# Tuning a minibinder against a bacterial aminomethyltransferase

A lone arginine, set in a loop, stood out among the lysines and hydrophobic side chains of this site on a bacterial aminomethyltransferase. All structures and binding effects described here were computed, not measured.

Target sequence: MAALLSTPLHAAHVAAGAKMVDFTGWHMPVQYAGILAEHKAVREDVGLFDVSHMGEIDFEGPQALAAVQKLITNDVTKLVDGQALYTAVCLQSGGIVDDCIVYRQAPERVRIVVNASNIAKDEAHFREHAGGMCEIINRSDETALIAVQGPRAIELSAQLSAQHSAKSGGASLADIKSFHFGPGEIAGKPVVAARTGYTGEDGFELFVAADHAHAVWDALIAGGAAPCGLGARDTLRLEAKLCLYGNDIDATTSPLEAGLGWVVKLAAGEFVGSEALAAQKRDGVARQLIGFRVQGKGTPRHDWELVASTDDGAEVIGHVTSGGPAPTVGGSVGIGYVRTGYHKPGTLIAARSKHKLLPVEIVKGPFYRRAT

Starting 76-residue binder: EIDYFGVYIEIKEIAKEFGKDEDLEELVEDFEWLAFYVPKNREKIKKQFEKIIDYAKKKGYNVDKLLELYNKYFRR

Computed backbone of the complex, before any changes:
């Protein structure tokens, strides 16, 4: 039995009395005060997540952008320095290896943030297909990542970084645009603040040196951010209809099946999987990932069937990949694949397990949209 | 007050020891739903835990840990 990995903030979570769980080999907080309270803090105020179990893989050298472009489905050549993008990383088959955010610091310095469970797999994949083009450096062990999310997240972060703003000619972290990033300083420690998230709220994801993470975390807590665990992270991302690798997407699904066609830029040139994805785009896909609202009481779960109607013996048309309570919008929601033809918003279908049959309605877009 | 989602986490960890059982998983997921949406209805949550224990007994699982956890939160 292998020992669980710990983030640089592990001792802080234990000292705060968080309920700790095994998350893909990581000893991680699932909650502190409670998932509903944490969810509400993010939606109405500001919450704080340790996401340091995510990986950071850097591409360095004159061909860094070209190397990354070969690996990802999206178009990295459209980025400017200080800009990020969301993308899939695919096999030659078009199956998804991971979904990632790519950060362009400079044409010769590009970072990919990868999901925690995929760090080794992604590094091996990157070296296989882009090794020799530039230096590929896994900086995951030396890098912490702290998400600060909610309607007060930008203001709080900017206030805590005010001394750096004064040194930098008055530029505030609040000036950083969505999917852009820049330097800051919190608790006297350098940070890189990226205006990205996984909650449907505005906020930052802060890159911090591993040995600085505790000071930055404590400053954000002292500033009023509520510590949040993986439970609230899941309820929040589900309300925003954001994919979870290993549940909603994996190596058996393509970005075109998963509603991620918007990150597939075939005109940007060849990339790993581009031929397979081009064929799928021409020919269409047999199944599509959709979001649905449960009509009434009950919560469908991973691997429940999706069936064409509420009738006994109704035809199986797909399966649920994620499902859970939706504390902000009420009731329960889910994500799943259905056969093409059953995927249109407004379609009434059902989720079925051994003991339950729950009417559901396919909906367009996220279940929750933040107010501006 | 009792953190019923914390209780759900403990139930889920104990249930892993019994191996894969879809019927048990659904009963445990029903407890999770109550913990999220009816957290003030102690009696409903208590009854759902009792259903989990009764099912585990019928299957011949060792319920000692479940009973200990139940008594911790619901004994009178």
């Amino acid at each position: 039995m292998a020992a669980l990995l710990s983030t640089p903030l592990h001792a802080a979570h234990v000292a705060a009395g968080a309920k700790m769980v095994d998350f893909t080999g990581w000893h991680m907080p699932v909650q502190y005060a409670g998932i509903l309270a944490e969810h509400k803090a993010v939606r109405e105020d500001v919450g704080l997540f340790d996401v340091s179990h995510m990986g950071e893989i850097d591409f360095e050298g004159p061909q860094a952008l070209a190397a990354v472009q070969k690996l990802i489905t999206n178009d990295v050549t459209k980025l400017v320095d200080g800009q990020a993008l969301y993308t899939a990383v695919c096999l030659q088959s078009g199956g998804i290896v991971d979904d990632c955010i790519v950060y362009r610091q400079a044409p010769e310095r590009v970072r990919i943030v990868v999901n925690a469970s995929n760090i080794a797999k992604d590094e091996a994949h990157f070296r296989e297909h882009a090794g020799g083009m530039c230096e590929i450096i896994n900086r995951s062990d030396e890098t912490a990542l702290i998400a600060v999310q909610g309607p007060r997240a930008i203001e709080l972060s900017a206030q805590l970084s005010a001394q750096h703003s004064a040194k930098s000619g008055g530029a505030s972290l609040a000036d950083i645009k969505s999917f852009h990033f820049g330097p800051g300083e919190i608790a006297g420690k350098p940070v890189v603040a990226a205006r990205t998230g996984y909650t449907g709220e505005d906020g930052f994801e802060l890159f911090v040196a591993a040995d600085h993470a505790h000071a930055v975390w404590d400053a954000l807590i002292a500033g009023g951010a509520a510590p949040c665990g993986l439970g609230a992270r899941d309820t929040l991302r589900l309300e925003a209809k954001l994919c979870l690798y290993g549940n909603d997407i994996d190596a058996t699904t393509s970005p075109l099946e998963a509603g991620l066609g918007w990150v597939v830029k075939l005109a940007a040139g060849e990339f790993v999987g581009s031929e397979a994805l081009a064929a799928q785009k021409r020919d269409g896909v047999a199944r599509q990932l959709i979001g649905f609202r449960v009509q009434g009481k009950g919560t469908p779960r991973h691997d429940w069937e999706l069936v064409a109607s509420t009738d006994d013996g109704a035809e199986v048309i797909g399966h649920v990949t994620s499902g859970g309570p939706a504390p902000t919008v009420g009731g329960s929601v889910g994500i799943g694949y259905v056969r093409t033809g059953y995927h249109k918003p407004g379609t009434l279908i059902a989720a079925r397990s051994k003991h339950k049959l729950l009417p559901v309605e396919i909906v367009k877009g996220p279940f929750y949209r933040r107010a501006t | 007050e009792i953190d019923y989602f914390g209780v759900y986490i403990e139930i889920k960890e104990i249930a892993k020891e019994f191996g894969k059982d879809e019927d048990l998983e659904e009963l445990v997921e029903d407890f999770e739903w109550l913990a999220f949406y009816v957290p003030k209805n102690r009696e409903k949550i208590k009854k759902q835990f009792e259903k989990i224990i009764d099912y585990a007994k019928k299957k011949g699982y060792n319920v000692d840990k479940l009973l200990e956890l139940y008594n911790k939160y619901f004994r009178r």

Each mutant was built from the best design so far, called the reference, and compared with it. Residues belong to the binder unless labelled as the target's.

## Mutant 1

In helix 2, p.Asp23Ala was predicted to weaken binding. Neither design had a reliable placement on the target, so contacts could not explain the cost of removing this carboxylate. The start remained the reference.

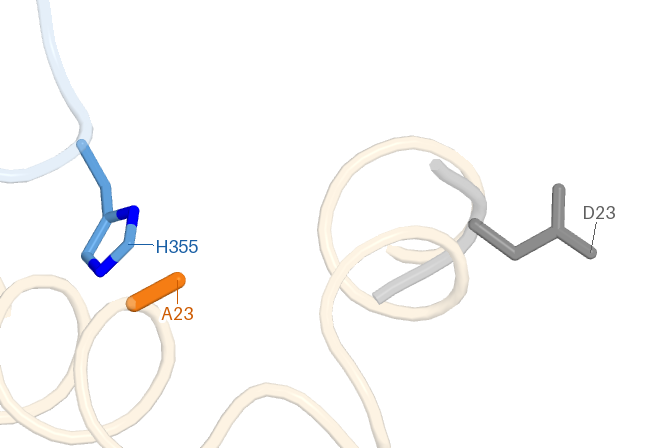
p.Asp23Ala near target His355, with the old binder laid onto the new pose, the old side chain gray, the new one orange and target residues blue. In every panel, a dashed line is a polar contact in that particular model; some don't hold up in repeat predictions, and the text doesn't count them.

## Mutant 2

Together, p.Phe5Leu and p.Val38Glu were predicted to strengthen binding greatly, and this became the reference. A credible complex emerged, in which Leu5 of helix 1 rested against target Leu36 and the loop residue Glu38 formed a salt bridge with target Lys297. Both pairings made chemical sense, one hydrophobic and one between opposite charges, but neither mutation was tried alone.

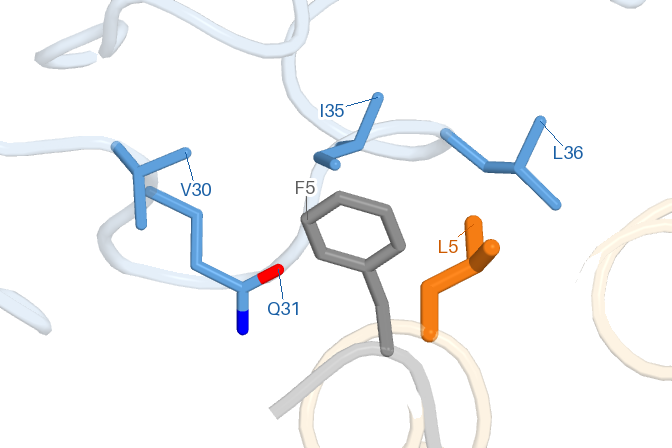
p.Phe5Leu beside target Val30, Gln31, Ile35 and Leu36.

## Mutant 3

The helix 1 mutation p.Glu10Arg weakened predicted binding and was dropped. Glu10 had formed a salt bridge with target Lys19, whereas arginine found no lasting partner. Reversing the charge probably turned attraction into repulsion.

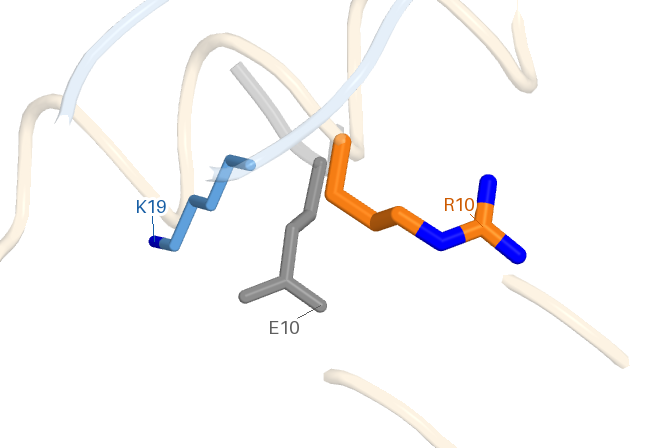
p.Glu10Arg with target Lys19.

## Mutant 4

Combining p.Tyr8Val, p.Glu13Met, p.Trp33Ser and p.Ala35Pro was predicted to weaken binding, so the reference stood. In helix 1, Val8 lost a faint contact with target Arg301, while Met13 kept target Val21 and added Lys19. In helix 2, Ser33 traded tryptophan's packing against target Lys297 and Gly298 for a hydrogen bond to target Lys356, and Pro35 newly met target Lys297.

The binder also shifted, with Asp3 leaving target Gln31 to hydrogen-bond to the backbone of target Ile35 and Leu36. Losing a large ring or putting proline in a helix could each have outweighed the new contacts.

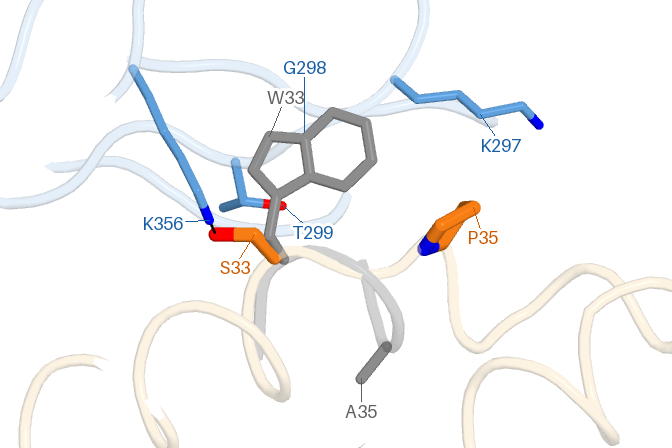
p.Trp33Ser and p.Ala35Pro near target Lys297, Gly298 and Lys356, with the old binder laid onto the new pose.

## Mutant 5

Predicted binding weakened sharply with p.Gly6Glu and p.Val28Ile, and the pair was discarded. Gly6 in helix 1 had grazed target Lys19 and Gln31; now Glu6 and Ile9 both lay against that lysine. Position 28 had no stable target contact either way. The contacts did not explain so large a loss.

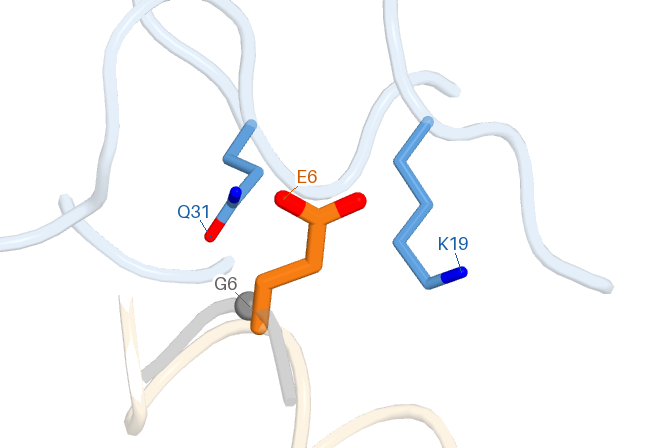
p.Gly6Glu beside target Lys19 and Gln31.

## Mutant 6

The set p.Gly6Leu, p.Glu13Asp, p.Asp23Tyr and p.Glu38Ser was predicted to weaken binding and was not kept. Leu6 leaned on target Lys19 and Gln31, while Glu10 lost its bridge to that lysine. The shorter Asp13 no longer reached target Val21. Tyr23 stayed against target His355 but gave up aspartate's hydrogen bond to it and salt bridge to target Lys354, and Ser38 let go of target Lys297. New packing elsewhere, including Phe36 on target Thr235, apparently could not replace the charge pairs.

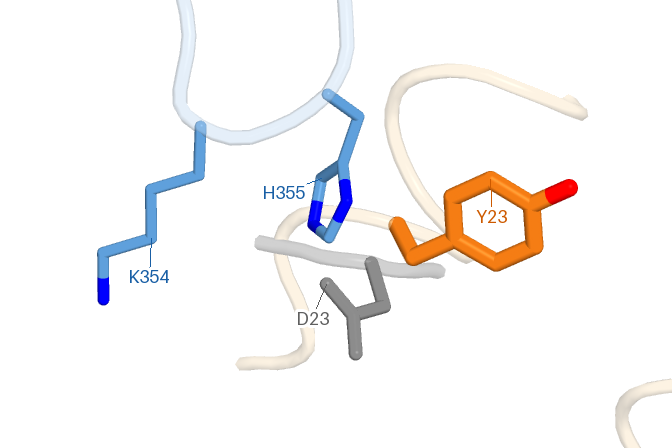
p.Asp23Tyr with target Lys354 and His355.

## Mutant 7

With p.Asp3Gly and p.Glu32Arg, modelled binding became far weaker, leaving the reference unchanged. Asp3 had hydrogen-bonded to target Gln31, and Glu32 in helix 2 had formed a salt bridge with target Arg301. The mutant could not be placed reliably. Setting arginine against arginine was a plausible cause, though the lost hydrogen bond may also have mattered.

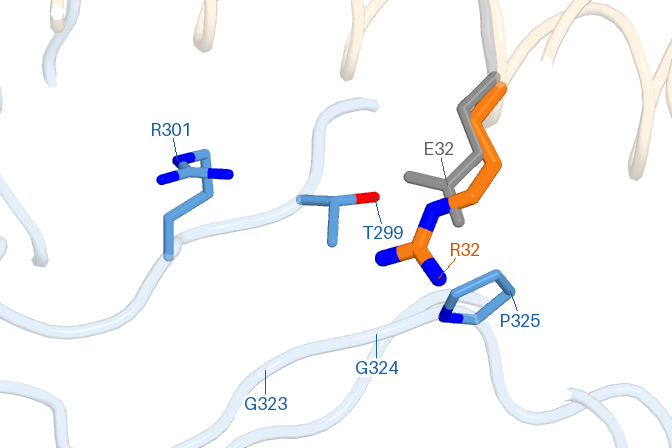
p.Glu32Arg near target Thr299, Arg301 and Pro325.

## Mutant 8

Introducing p.Lys12Glu, p.Val28Ile, p.Glu29Ala and p.Val63Ile was predicted to strengthen binding, and all four entered the reference. Lys12 in helix 1 had lacked a steady partner, but Glu12 formed a salt bridge with target Arg301. Ala29 lay against that arginine as glutamate had, and Glu26 gained contact with target Trp304. Positions 28 and 63 stayed out of the interface. The new charge pair offered the simplest explanation, although it was never isolated.

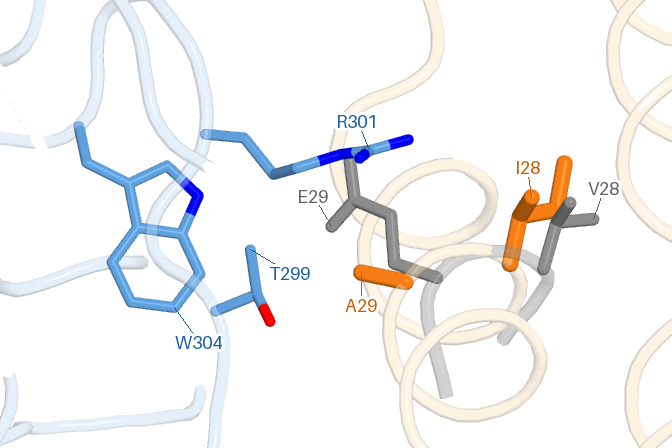
p.Glu29Ala and p.Val28Ile with target Thr299, Arg301 and Trp304.

## Mutant 9

Together, p.Lys16Gly, p.Phe36Leu, p.Tyr37Gln and p.Glu38Arg were predicted to weaken binding greatly. No dependable pose remained, and none was retained. Lys16 had only brushed target Asp22, but both aromatic rings had covered target Pro325 and Pro327, and Tyr37 had hydrogen-bonded to the backbone of target Ala326 and Gly331. Aromatic faces suit proline rings, so their removal may have hurt, as may reversing the charge facing target Lys297 or placing flexible glycine in helix 1.

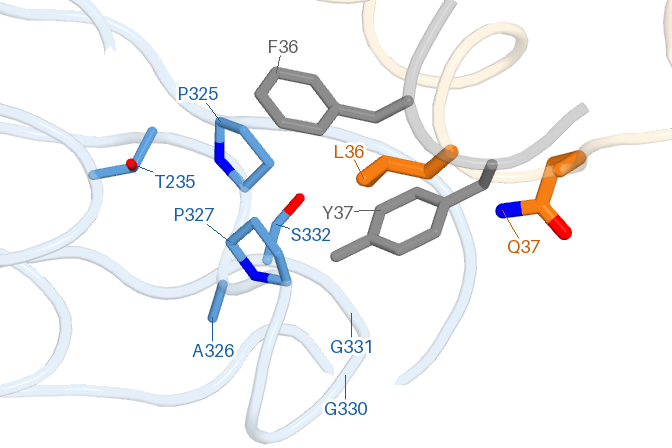
p.Phe36Leu and p.Tyr37Gln near target Pro325, Ala326, Pro327 and Gly331.

## Mutant 10

On its own, p.Trp33Tyr left predicted binding essentially unchanged, and the reference kept tryptophan. Tyrosine preserved the packing against target Lys297 and Gly298 while losing target Gly331, suggesting that a smaller aromatic ring was enough.

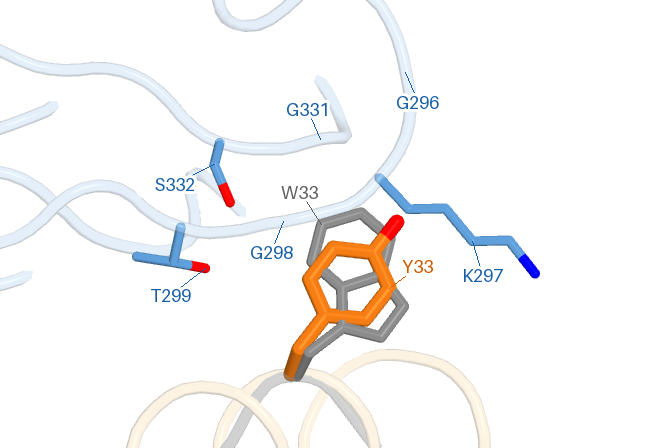
p.Trp33Tyr beside target Lys297, Gly298 and Gly331.

## Mutant 11

Shortening a helix 2 side chain through p.Glu25Asp was predicted to strengthen binding, giving a new reference. Glu25 had merely skimmed target Arg301, while Asp25 settled against it and formed a salt bridge. Since the charge was the same, the gain probably came from better placement of the carboxylate.

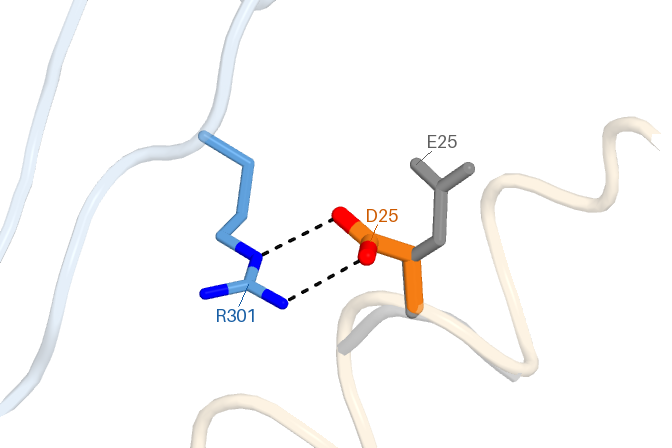
p.Glu25Asp with target Arg301.

## Mutant 12

Pairing p.Gly6Glu with p.Trp33Tyr weakened predicted binding severely, and both were rejected. Glu6 kept only glycine's marginal contact with target Gln31, and Tyr33 again lost target Gly331. Tyrosine had been neutral on the previous reference, and both Glu6 mutants fared very poorly, so suspicion fell on Glu6. Perhaps there was little room for a large, charged side chain there.

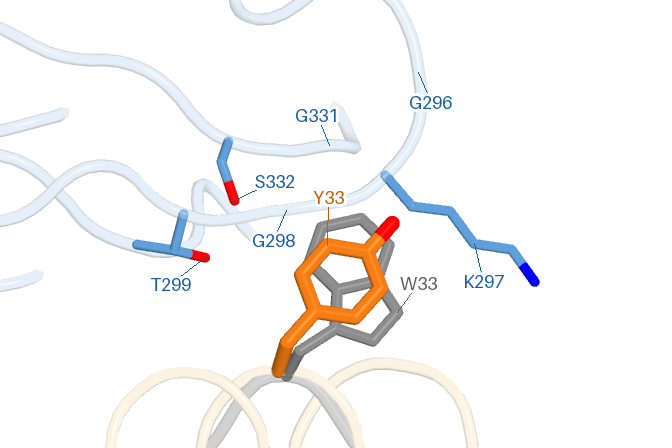
p.Trp33Tyr near target Lys297, Gly298, Thr299 and Gly331.

## Mutant 13

A mutant carrying p.Glu10Arg, p.Lys20Tyr, p.Glu22Ser and p.Asp25Glu was predicted to bind far more weakly and was set aside. Arg10, Tyr20 and Glu25 lacked their predecessors' salt bridges to target Lys19, Asp303 and Arg301, respectively. Ser22 lost light contacts with target Trp304 and Lys354, and Glu13 came off target Val21. The result agreed with the single mutations at positions 10 and 25, leaving the share of the other two unknown.

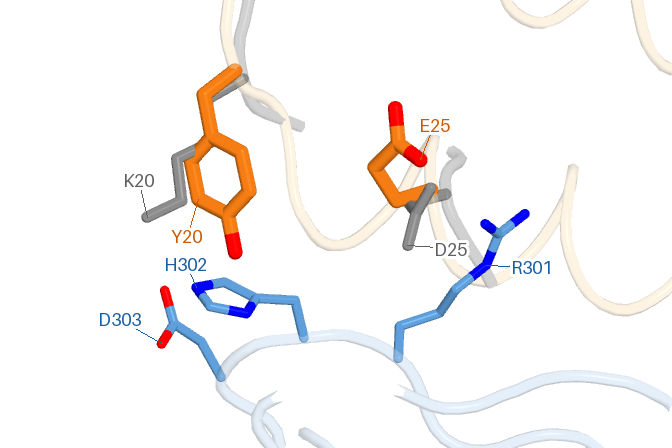
p.Lys20Tyr and p.Asp25Glu with target Arg301, His302 and Asp303.

## Mutant 14

In helix 2, p.Glu26Ser, p.Ala29Gln, p.Glu32Ile and p.Tyr37Val were predicted to weaken binding drastically, so the reference held. Glu26 had lain against target Trp304 and His355 and hydrogen-bonded to target Ser353. Ala29 and Glu32 had engaged target Arg301, and Tyr37 the target's proline patch. The mutant had no trustworthy pose, possibly because so much polar bonding and packing was removed at once.

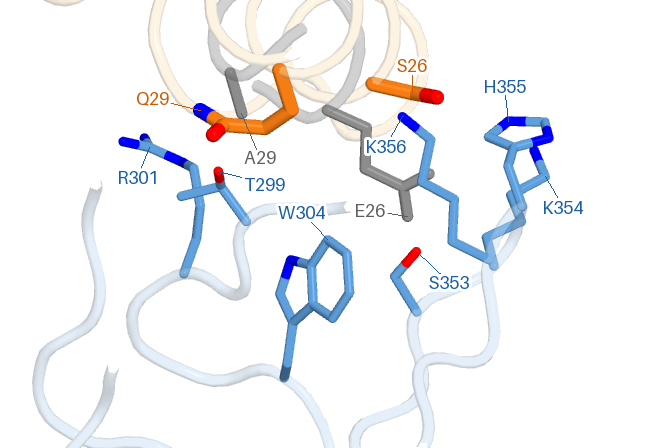
p.Glu26Ser and p.Ala29Gln near target Arg301, Trp304, Ser353 and His355.

## Mutant 15

Enlarging a helix 1 ring with p.Tyr8Trp was predicted to weaken binding, and tyrosine stayed. Trp8 exchanged a glancing contact with target Arg301 for packing against target Ile35. That looked chemically reasonable, so the contacts left the loss unexplained.

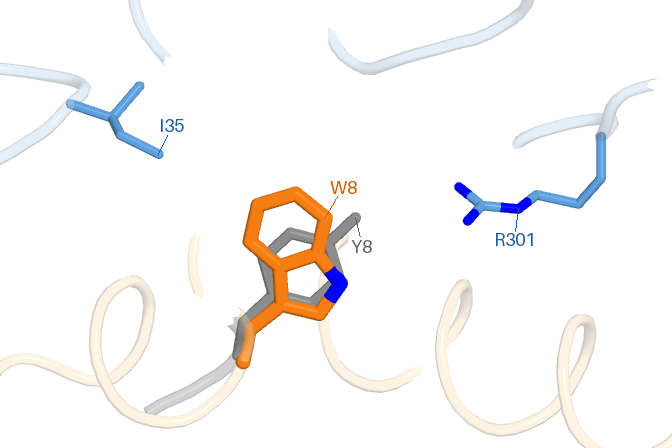
p.Tyr8Trp with target Ile35 and Arg301.

## What the target wanted from a binder

Mutant 11 was the best overall and was predicted to bind far more strongly than the start. It carried p.Phe5Leu, p.Lys12Glu, p.Glu25Asp, p.Val28Ile, p.Glu29Ala, p.Val38Glu and p.Val63Ile.

Final sequence: EIDYLGVYIEIEEIAKEFGKDEDLDELIADFEWLAFYEPKNREKIKKQFEKIIDYAKKKGYNIDKLLELYNKYFRR

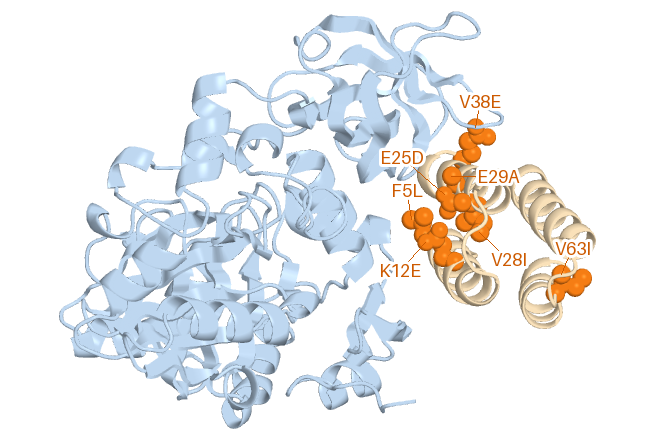
The final complex, with the target pale blue, the binder pale orange and side chains that differ from the start as orange spheres.

The predictions favored acidic side chains placed to meet a largely basic surface. Glu12, Asp25 and Glu32 surrounded target Arg301, with aspartate preferred to glutamate at position 25. Glu10, Asp23, Asp30 and Glu38 paired with target Lys19, Lys354, Lys356 and Lys297, respectively. Lys20 complemented target Asp303, and Glu26 hydrogen-bonded to target Ser353.

For packing, the favored designs had tryptophan or tyrosine at position 33, Phe36 and Tyr37 over the target's prolines, and Ile9 against target Val30 and Ile35. Many of these preferences rested on grouped mutations, and those for Ile9 and Asp30 on modelled contacts alone.

The predictions argued against glutamate in place of Gly6, tryptophan at position 8, arginine opposite the target's positive charges, and giving up salt bridges for extra packing.